# Designing a minibinder against a lipocalin family protein from Tenacibaculum amylolyticum

Target sequence: MMRNIKVVGIILLVQLCFSACSKNLEENEIQDQDPIIGTWHLFSEEGIELTLCEQKGTVTYGEDSIYTLNLYQLVDGECISDGEIDLGTWSNKGNGEYEIKTKVLDIESTSIQKIIFSDDFNSFTAEEENGYTYVVKRK

Starting binder, 66 residues: MKIDIKELSKNYKDQLKILEEILDEVKDPETAKEGLEILKEMKDLVDSKYMTRVIEEVEKKIEEYL

Co-folded model of the target and the binder:
Amino acid sequence: MMRNIKVVGIILLVQLCFSACSKNLEENEIQDQDPIIGTWHLFSEEGIELTLCEQKGTVTYGEDSIYTLNLYQLVDGECISDGEIDLGTWSNKGNGEYEIKTKVLDIESTSIQKIIFSDDFNSFTAEEENGYTYVVKRK
Amino acid sequence: MKIDIKELSKNYKDQLKILEEILDEVKDPETAKEGLEILKEMKDLVDSKYMTRVIEEVEKKIEEYL
Repeated sequence: MMRNIKVVGIILLVQLCFSACSKNLEENEIQDQDPIIGTWHLFSEEGIELTLCEQKGTVTYGEDSIYTLNLYQLVDGECISDGEIDLGTWSNKGNGEYEIKTKVLDIESTSIQKIIFSDDFNSFTAEEENGYTYVVKRK
Repeated sequence: MKIDIKELSKNYKDQLKILEEILDEVKDPETAKEGLEILKEMKDLVDSKYMTRVIEEVEKKIEEYL
């Protein structure tokens, strides 16, 4: 009987610690989503800021693992897009690595990218295996 | 082959159509060499690294005919 009282005391202390951790996790449903999910506009490539027209370009990472790209170009002085020009899939490989698979003109391409998010998760820097880097910002 | 890029459209979908036409016309080493010459000129005309990469992938595909 005396052993049960001491065990109950220890269990209560552990439960209070776990409740605090669980409370934080339960209050943030967004933490269950991959931070890459969403639409990002282009910002820079190889440390060079893109033009304002180029920065209107977007990459979208869908919850359904669909990857899409929409690029803008100047046509007769107008900044236009003719819609999505690349469609593929993305997956999180862990350790900051993401795999992007696309198919253009029946040519399949796979890119493994090291991605580093900003502290607020509103931008990321990506480095491709060949050393190319670029920055995007959450739209 | 009869593919003229002298006044290449800046529109990405139009550029992709030209690349598709080149791929369709390549059937042997001679047409592969012609396609590669056009692609070399096209890389100088495009303004995007995306299109430069796509052109390079097409070059690799065409080189299989050599």

Every structure and effect described here is a computed prediction, and none rests on a binding measurement.

## Helix 1 and the loop before it

The predicted verdict on L16W is reduced binding relative to the starting design, which serves as the reference. The binder's Leu16 in helix 1 rests against target Leu105, whereas the tryptophan variant cannot be placed reliably on the target. The indole may be too bulky for this spot.

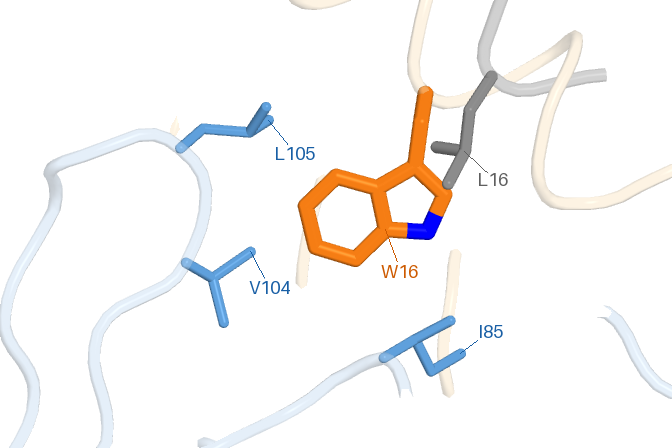
The L16W site near target Ile85, Val104 and Leu105, with the old side chain in gray, the new one in orange and target residues in blue. These views use one predicted model apiece and draw its polar contacts as dashes; only those that persist from model to model count as bonds in the text.

The variant combining K10Q, Y12F and D47M is expected to lose affinity. In helix 1, binder Tyr12 lies against target Leu71, Gln73 and Ile85; phenylalanine exchanges Gln73 for Asp82. Binder loop positions 10 and 47 only graze the target with either side chain. The binder shifts and its Lys13 no longer leans on Asp82, but no single mutation can be blamed.

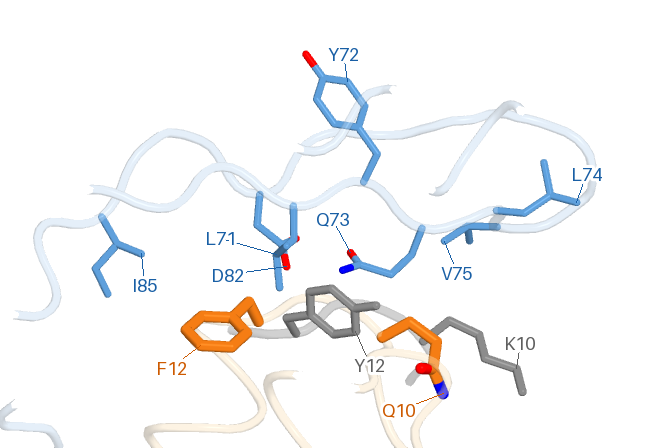
Y12F and K10Q beside target Leu71, Gln73, Asp82 and Ile85.

With K13R, D47F and R53F in place, predicted binding falls sharply. In the reference, binder Lys13 hydrogen-bonds with target Asp82, while binder Arg53 in helix 3 forms a salt bridge with target Glu128 and touches Tyr132. The variant has no dependable modelled pose, so the cause remains open.

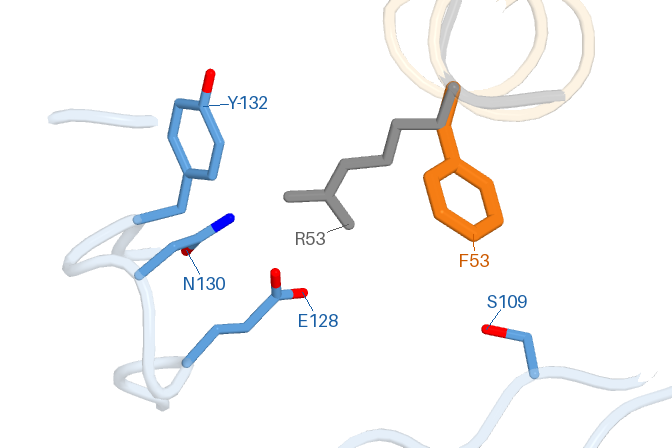
R53F, overlaid on the reference pose, near target Glu128 and Tyr132.

The binder bearing Y12R is predicted to outperform the reference by a wide margin. Like the tyrosine, binder Arg12 lies along target Leu71 and Gln73. It adds a salt bridge to Asp82, a hydrogen bond to the Tyr72 backbone and another from its own backbone to Gln73, although binder Asn11 and Lys13 each give up a hydrogen bond to Asp82. A long aliphatic stem with a positive tip appears well suited to this partly nonpolar, partly acidic surface. This variant becomes the reference.

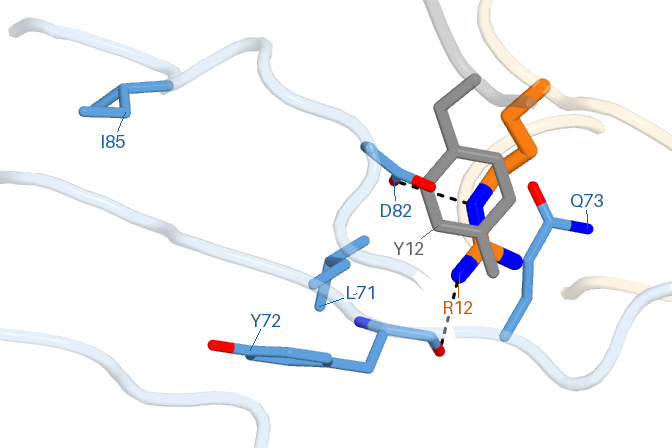
Y12R among target Leu71, Tyr72, Gln73 and Asp82.

## The target's Val104 to Ser109 segment

With L19M, E20Q and E57R, the modelled association seems to deteriorate. In helix 1, binder Met19 keeps the leucine's contact with target Leu105, and position 20 still only brushes that residue. In helix 3, binder Arg57 hydrogen-bonds to target Thr102 and Ser109, where glutamate had little contact. These contacts do not explain the loss, and the reference stands.

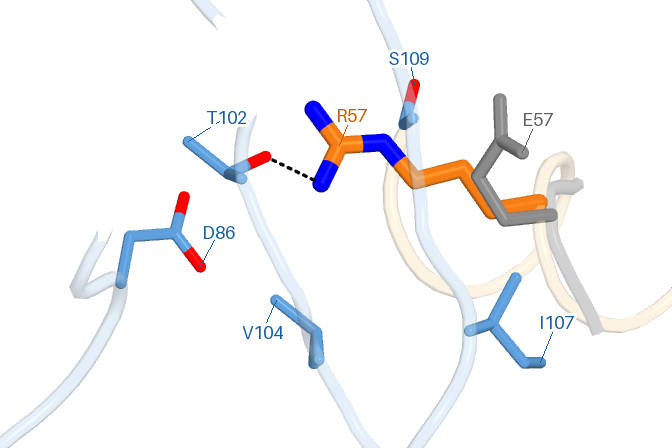
E57R beside target Thr102, Ile107 and Ser109.

Predicted affinity for the V54F variant goes down steeply. Binder Val54 in helix 3 sits against target Val104. Phenylalanine also reaches Leu105 and Ile107, but binder Leu19 loses its hold on Leu105. The ring probably crowds a patch that a small side chain already fills, so touching more residues need not mean fitting better.

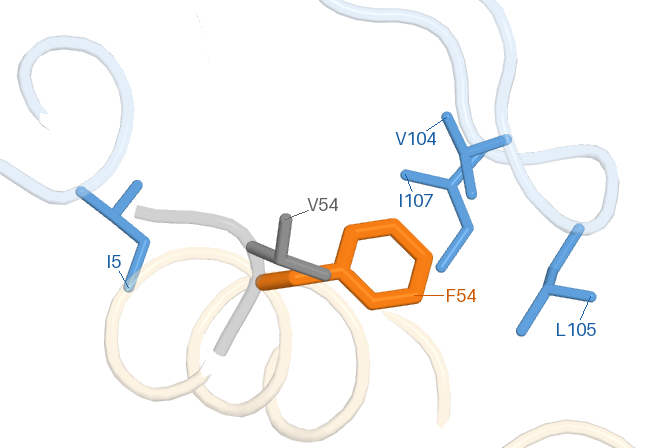
V54F against target Val104, Leu105 and Ile107.

## The acidic sites around the target's Asp82 and Glu128

The computed verdict on R12E is greatly reduced binding. Binder Arg12 pairs with target Asp82, and with glutamate there no trustworthy complex emerges. Repulsion between the carboxylates, added to the lost salt bridge, is a likely cause.

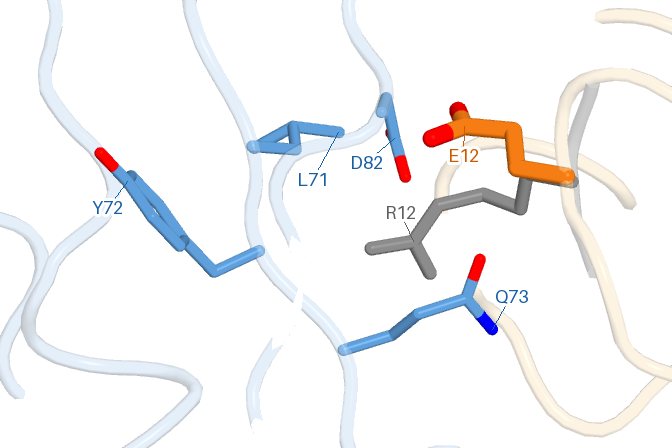
R12E, overlaid on the reference pose, near target Gln73 and Asp82.

The R53Y variant is expected to lose affinity. Binder Tyr53 hydrogen-bonds to target Thr102 and Ser109 in place of the arginine's contacts with Glu128 and Tyr132. Nearby, binder Tyr50 loses contact with target Asp86. The rigid ring may disturb its neighbours on helix 3, a cost that its new hydrogen bonds do not seem to repay.

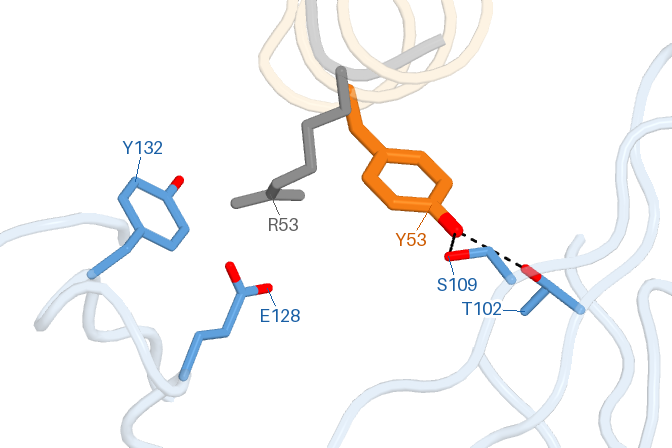
R53Y among target Thr102, Ser109, Glu128 and Tyr132.

With K13R, L19A and E20Q in place, predicted binding stays about level. Binder Arg13 only skims target Asp82, against which the lysine rested. Binder Ala19 largely withdraws from target Leu105 while binder Gln20 moves onto it. The changes may offset one another, or each may matter little. None is carried forward.

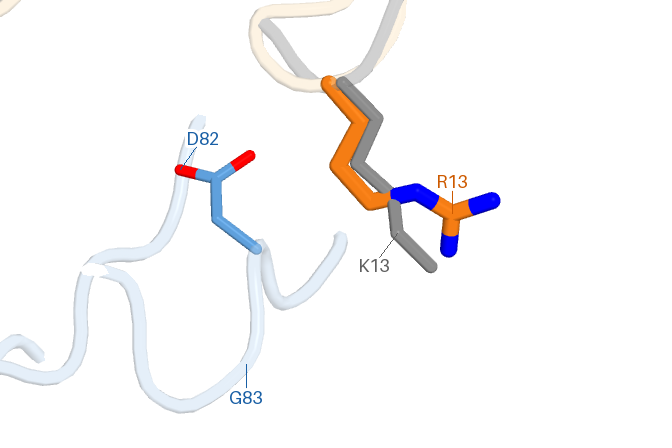
K13R next to target Asp82 and Gly83.

The binder bearing K10Q and K49E is predicted to underperform the reference. Binder position 10 keeps its backbone hydrogen bond to target Gln73. In helix 3, binder Lys49 touches target Glu45 and Tyr132, but glutamate retains only Tyr132, and binder Tyr50 parts from target Asp86. An acid facing this acidic region is a plausible liability, though the mutations are not tested separately.

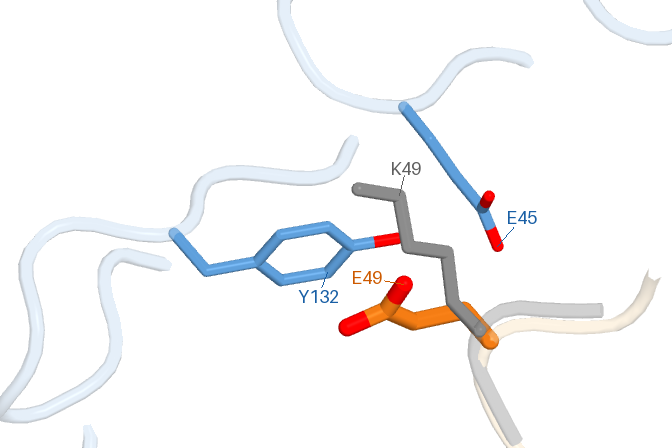
K49E near target Glu45 and Tyr132.

With E20R and K49H, the modelled association seems to improve. Where glutamate only brushed target Leu105, binder Arg20 lies against it, hydrogen-bonds to its backbone and forms a salt bridge with Asp106. Binder His49 leaves target Glu45, keeps Tyr132 and hydrogen-bonds to Glu128. Both residues suit acidic partners, and either may contribute. The pair is carried into the new reference.

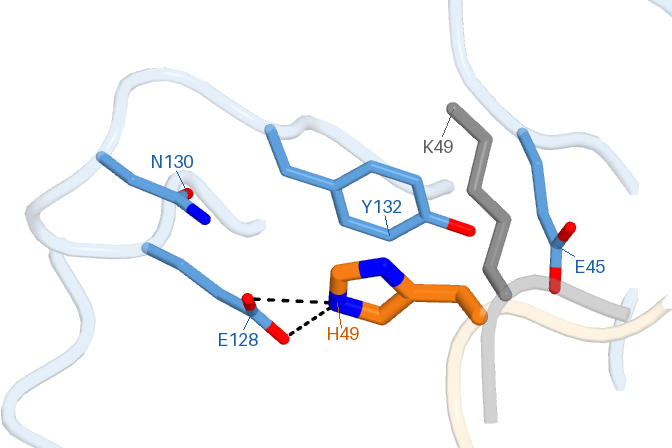
K49H among target Glu45, Glu128 and Tyr132.

## The Leu105 loop and the strands around the target's Ile85

Predicted affinity for the R20I variant goes down. Binder Ile20 still touches target Leu105 but can form neither the hydrogen bond to its backbone nor the salt bridge with Asp106. This single mutation suggests that the arginine's polar tip matters, beyond its nonpolar stem.

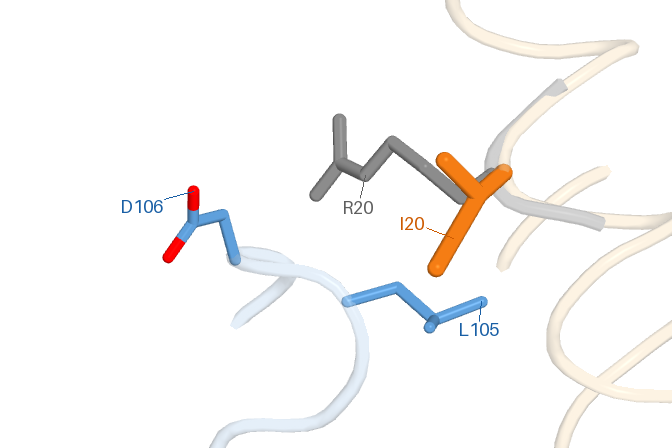
R20I beside target Leu105 and Asp106.

The predicted verdict on R12A with K61R is reduced binding. Binder Ala12 stays against target Asp82 and Ile85 but lacks the salt bridge and the hydrogen bonds to Tyr72 and Gln73. Binder position 61 in helix 3 contacts target Ile107 as either lysine or arginine, making the shortening at position 12 the likelier cause.

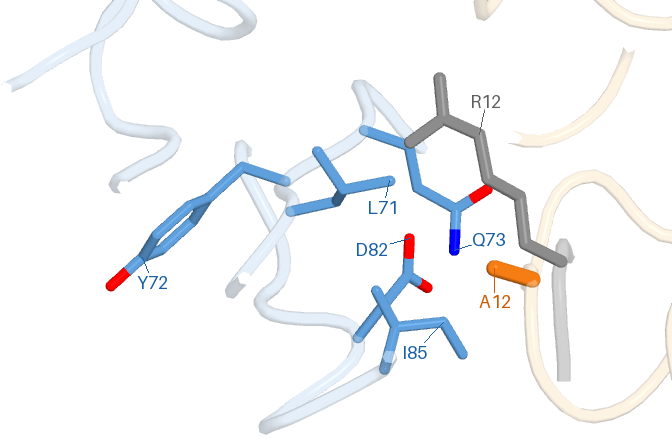
R12A near target Tyr72, Gln73, Asp82 and Ile85.

The variant combining L19S and Y50D is expected to lose much of its affinity. Binder Tyr50 covers target Leu69, Leu71, Ile85 and Asp86 and hydrogen-bonds to the Ile85 backbone. Aspartate keeps only the Leu71 contact and brings a negative charge close to Asp86. Binder Ser19 makes little contact with target Leu105, but Ala19 did likewise in a tolerated combination, so suspicion falls mainly on Y50D.

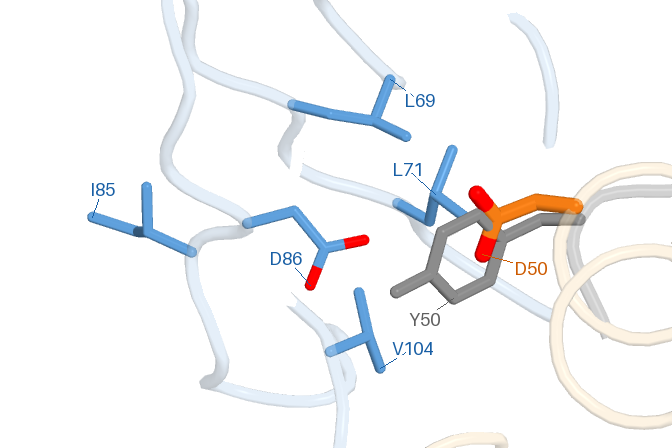
Y50D among target Leu69, Leu71, Ile85 and Asp86.

With L16I, R20H and D47L in place, predicted binding falls. Binder Ile16 keeps target Ile85 and adds Leu105, while binder position 47 has no lasting contact either way. Binder His20 touches Leu105 but loses the backbone hydrogen bond and the salt bridge to Asp106. That resembles R20I and may account for the decline.

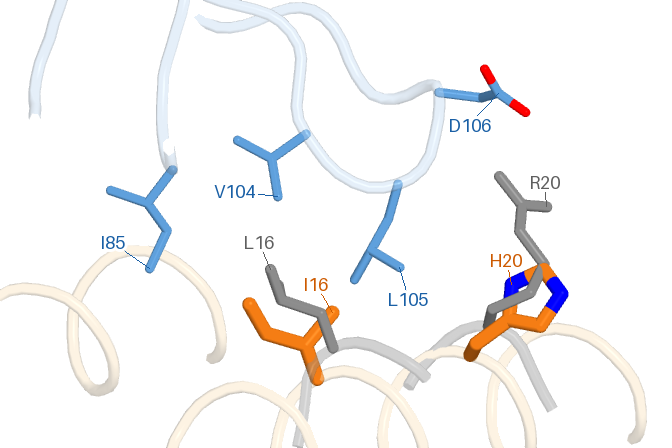
L16I and R20H near target Ile85, Leu105 and Asp106.

## Helix 3 and its partners on helix 1

The binder bearing N11D, R53L and E57L is predicted to outperform the reference. Binder Leu53 gives up the salt bridge with target Glu128, which it now only grazes along with Asn130. Binder Leu57 rests on target Ser109, as the glutamate did. In the binder's loop, Asp11 replaces a scarcely engaged asparagine and sits near the like charge of target Asp82. The contacts do not explain the gain, although they show that the Glu128 salt bridge is dispensable in this combination. All three mutations enter the reference.

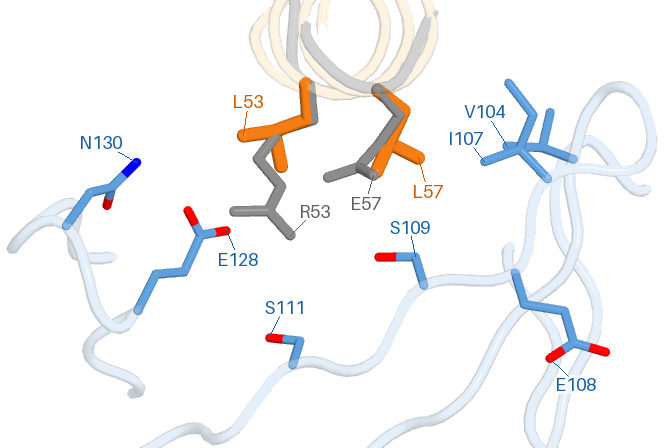
E57L and R53L near target Ser109, Glu128 and Asn130.

With Y50M, the modelled association seems to deteriorate severely. Binder Met50 touches target Ile11 and Leu71 but loses the tyrosine's contacts with Leu69, Ile85 and Asp86, including the backbone hydrogen bond. Hydrophobicity alone appears insufficient here: the site seems to want a broad ring with a hydrogen-bonding group.

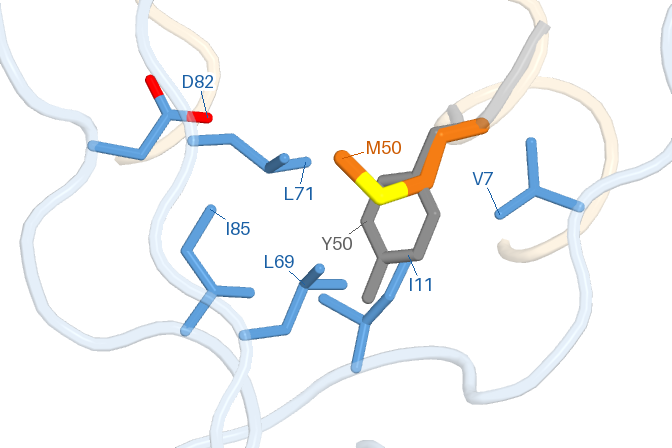
Y50M, with the reference binder overlaid on the new pose, near target Ile11, Leu69, Leu71 and Ile85.

Predicted affinity for the variant with R12Y, Y50V and L53R goes down sharply. Binder Tyr12 touches only target Asp82, without the arginine's salt bridge or hydrogen bonds. Binder Val50 retains target Leu69 and Leu71 but loses Ile85 and Asp86. Binder Arg53 restores the salt bridge to target Glu128, which evidently cannot make up for the accompanying changes.

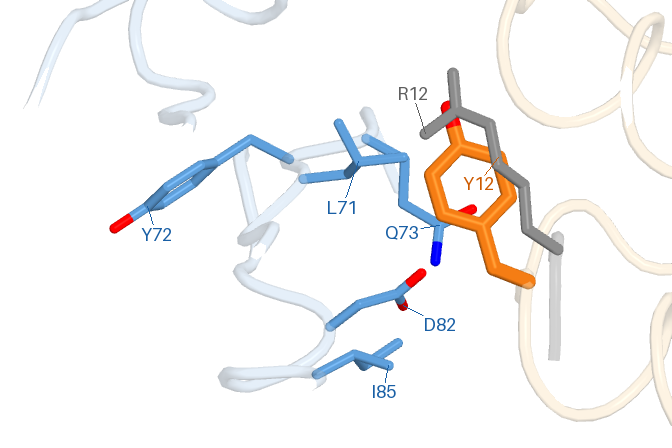
R12Y beside target Tyr72, Gln73, Asp82 and Ile85.

The computed verdict on R20M is greatly reduced binding. Binder Met20 keeps contact with target Leu105 but, like isoleucine and histidine, loses the arginine's hydrogen bond and its salt bridge to Asp106. The binder also shifts, and its Lys10 and Arg12 release target Gln73. That wider disturbance may explain why the loss exceeds that of R20I.

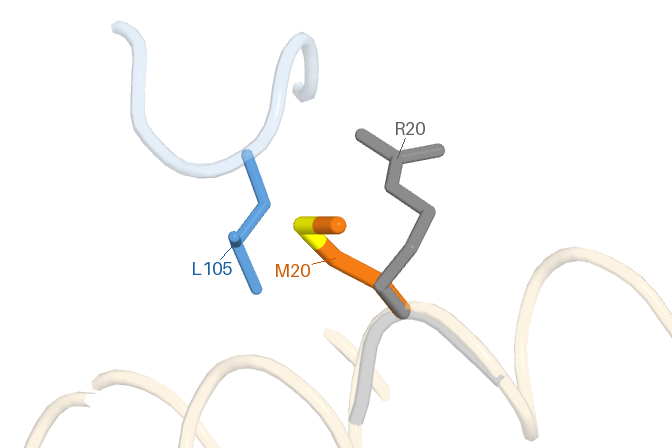
R20M, with the reference binder overlaid on the new pose, beside target Leu105.

## What the target wants from a binder

The best design carries N11D, Y12R, E20R, K49H, R53L and E57L. Its interface is modelled with confidence, and it is predicted to bind far better than the starting design.

Final sequence: MKIDIKELSKDRKDQLKILREILDEVKDPETAKEGLEILKEMKDLVDSHYMTLVIELVEKKIEEYL

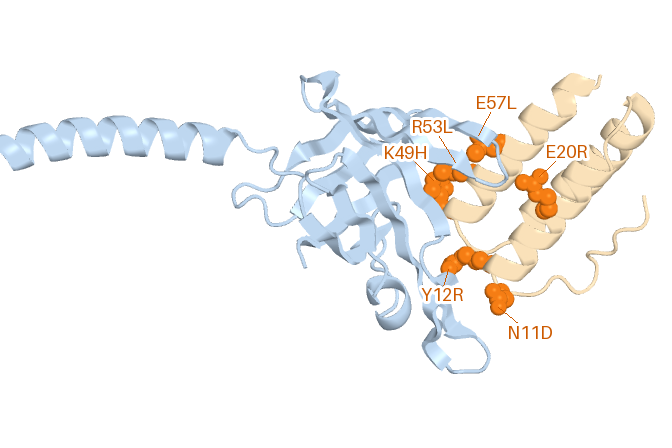
The whole final complex, with the target in pale blue, the binder in pale orange and the side chains that differ from the start as orange spheres.

The predictions favor a binder anchored by three positions. Arginine at 12 pairs with target Asp82 and hydrogen-bonds to the Tyr72 backbone. Arginine at 20 pairs with target Asp106 and hydrogen-bonds to the Leu105 backbone. Tyrosine at 50 covers the target's Leu69, Leu71 and Ile85 patch while also bonding to its backbone. Each joins nonpolar contact to a well-placed polar group, and every variant that replaces one of them is predicted to bind less well.

Around these anchors, the predictions favor modest aliphatic side chains: binder Leu16 against target Ile85, Leu19 and Leu23 against Leu105, and Val54 against Val104. Binder His49, Leu53 and Leu57 are also favored, but only as parts of combinations.

The changes to avoid are large aromatic rings at binder positions 16, 53 and 54, purely nonpolar substitutes for the anchors, and an acid at 12 or, less certainly, at 49 and 50. Binder Asp11 is tolerated near target Asp82, so the predicted cost of a like charge seems to depend on where it sits and what it replaces.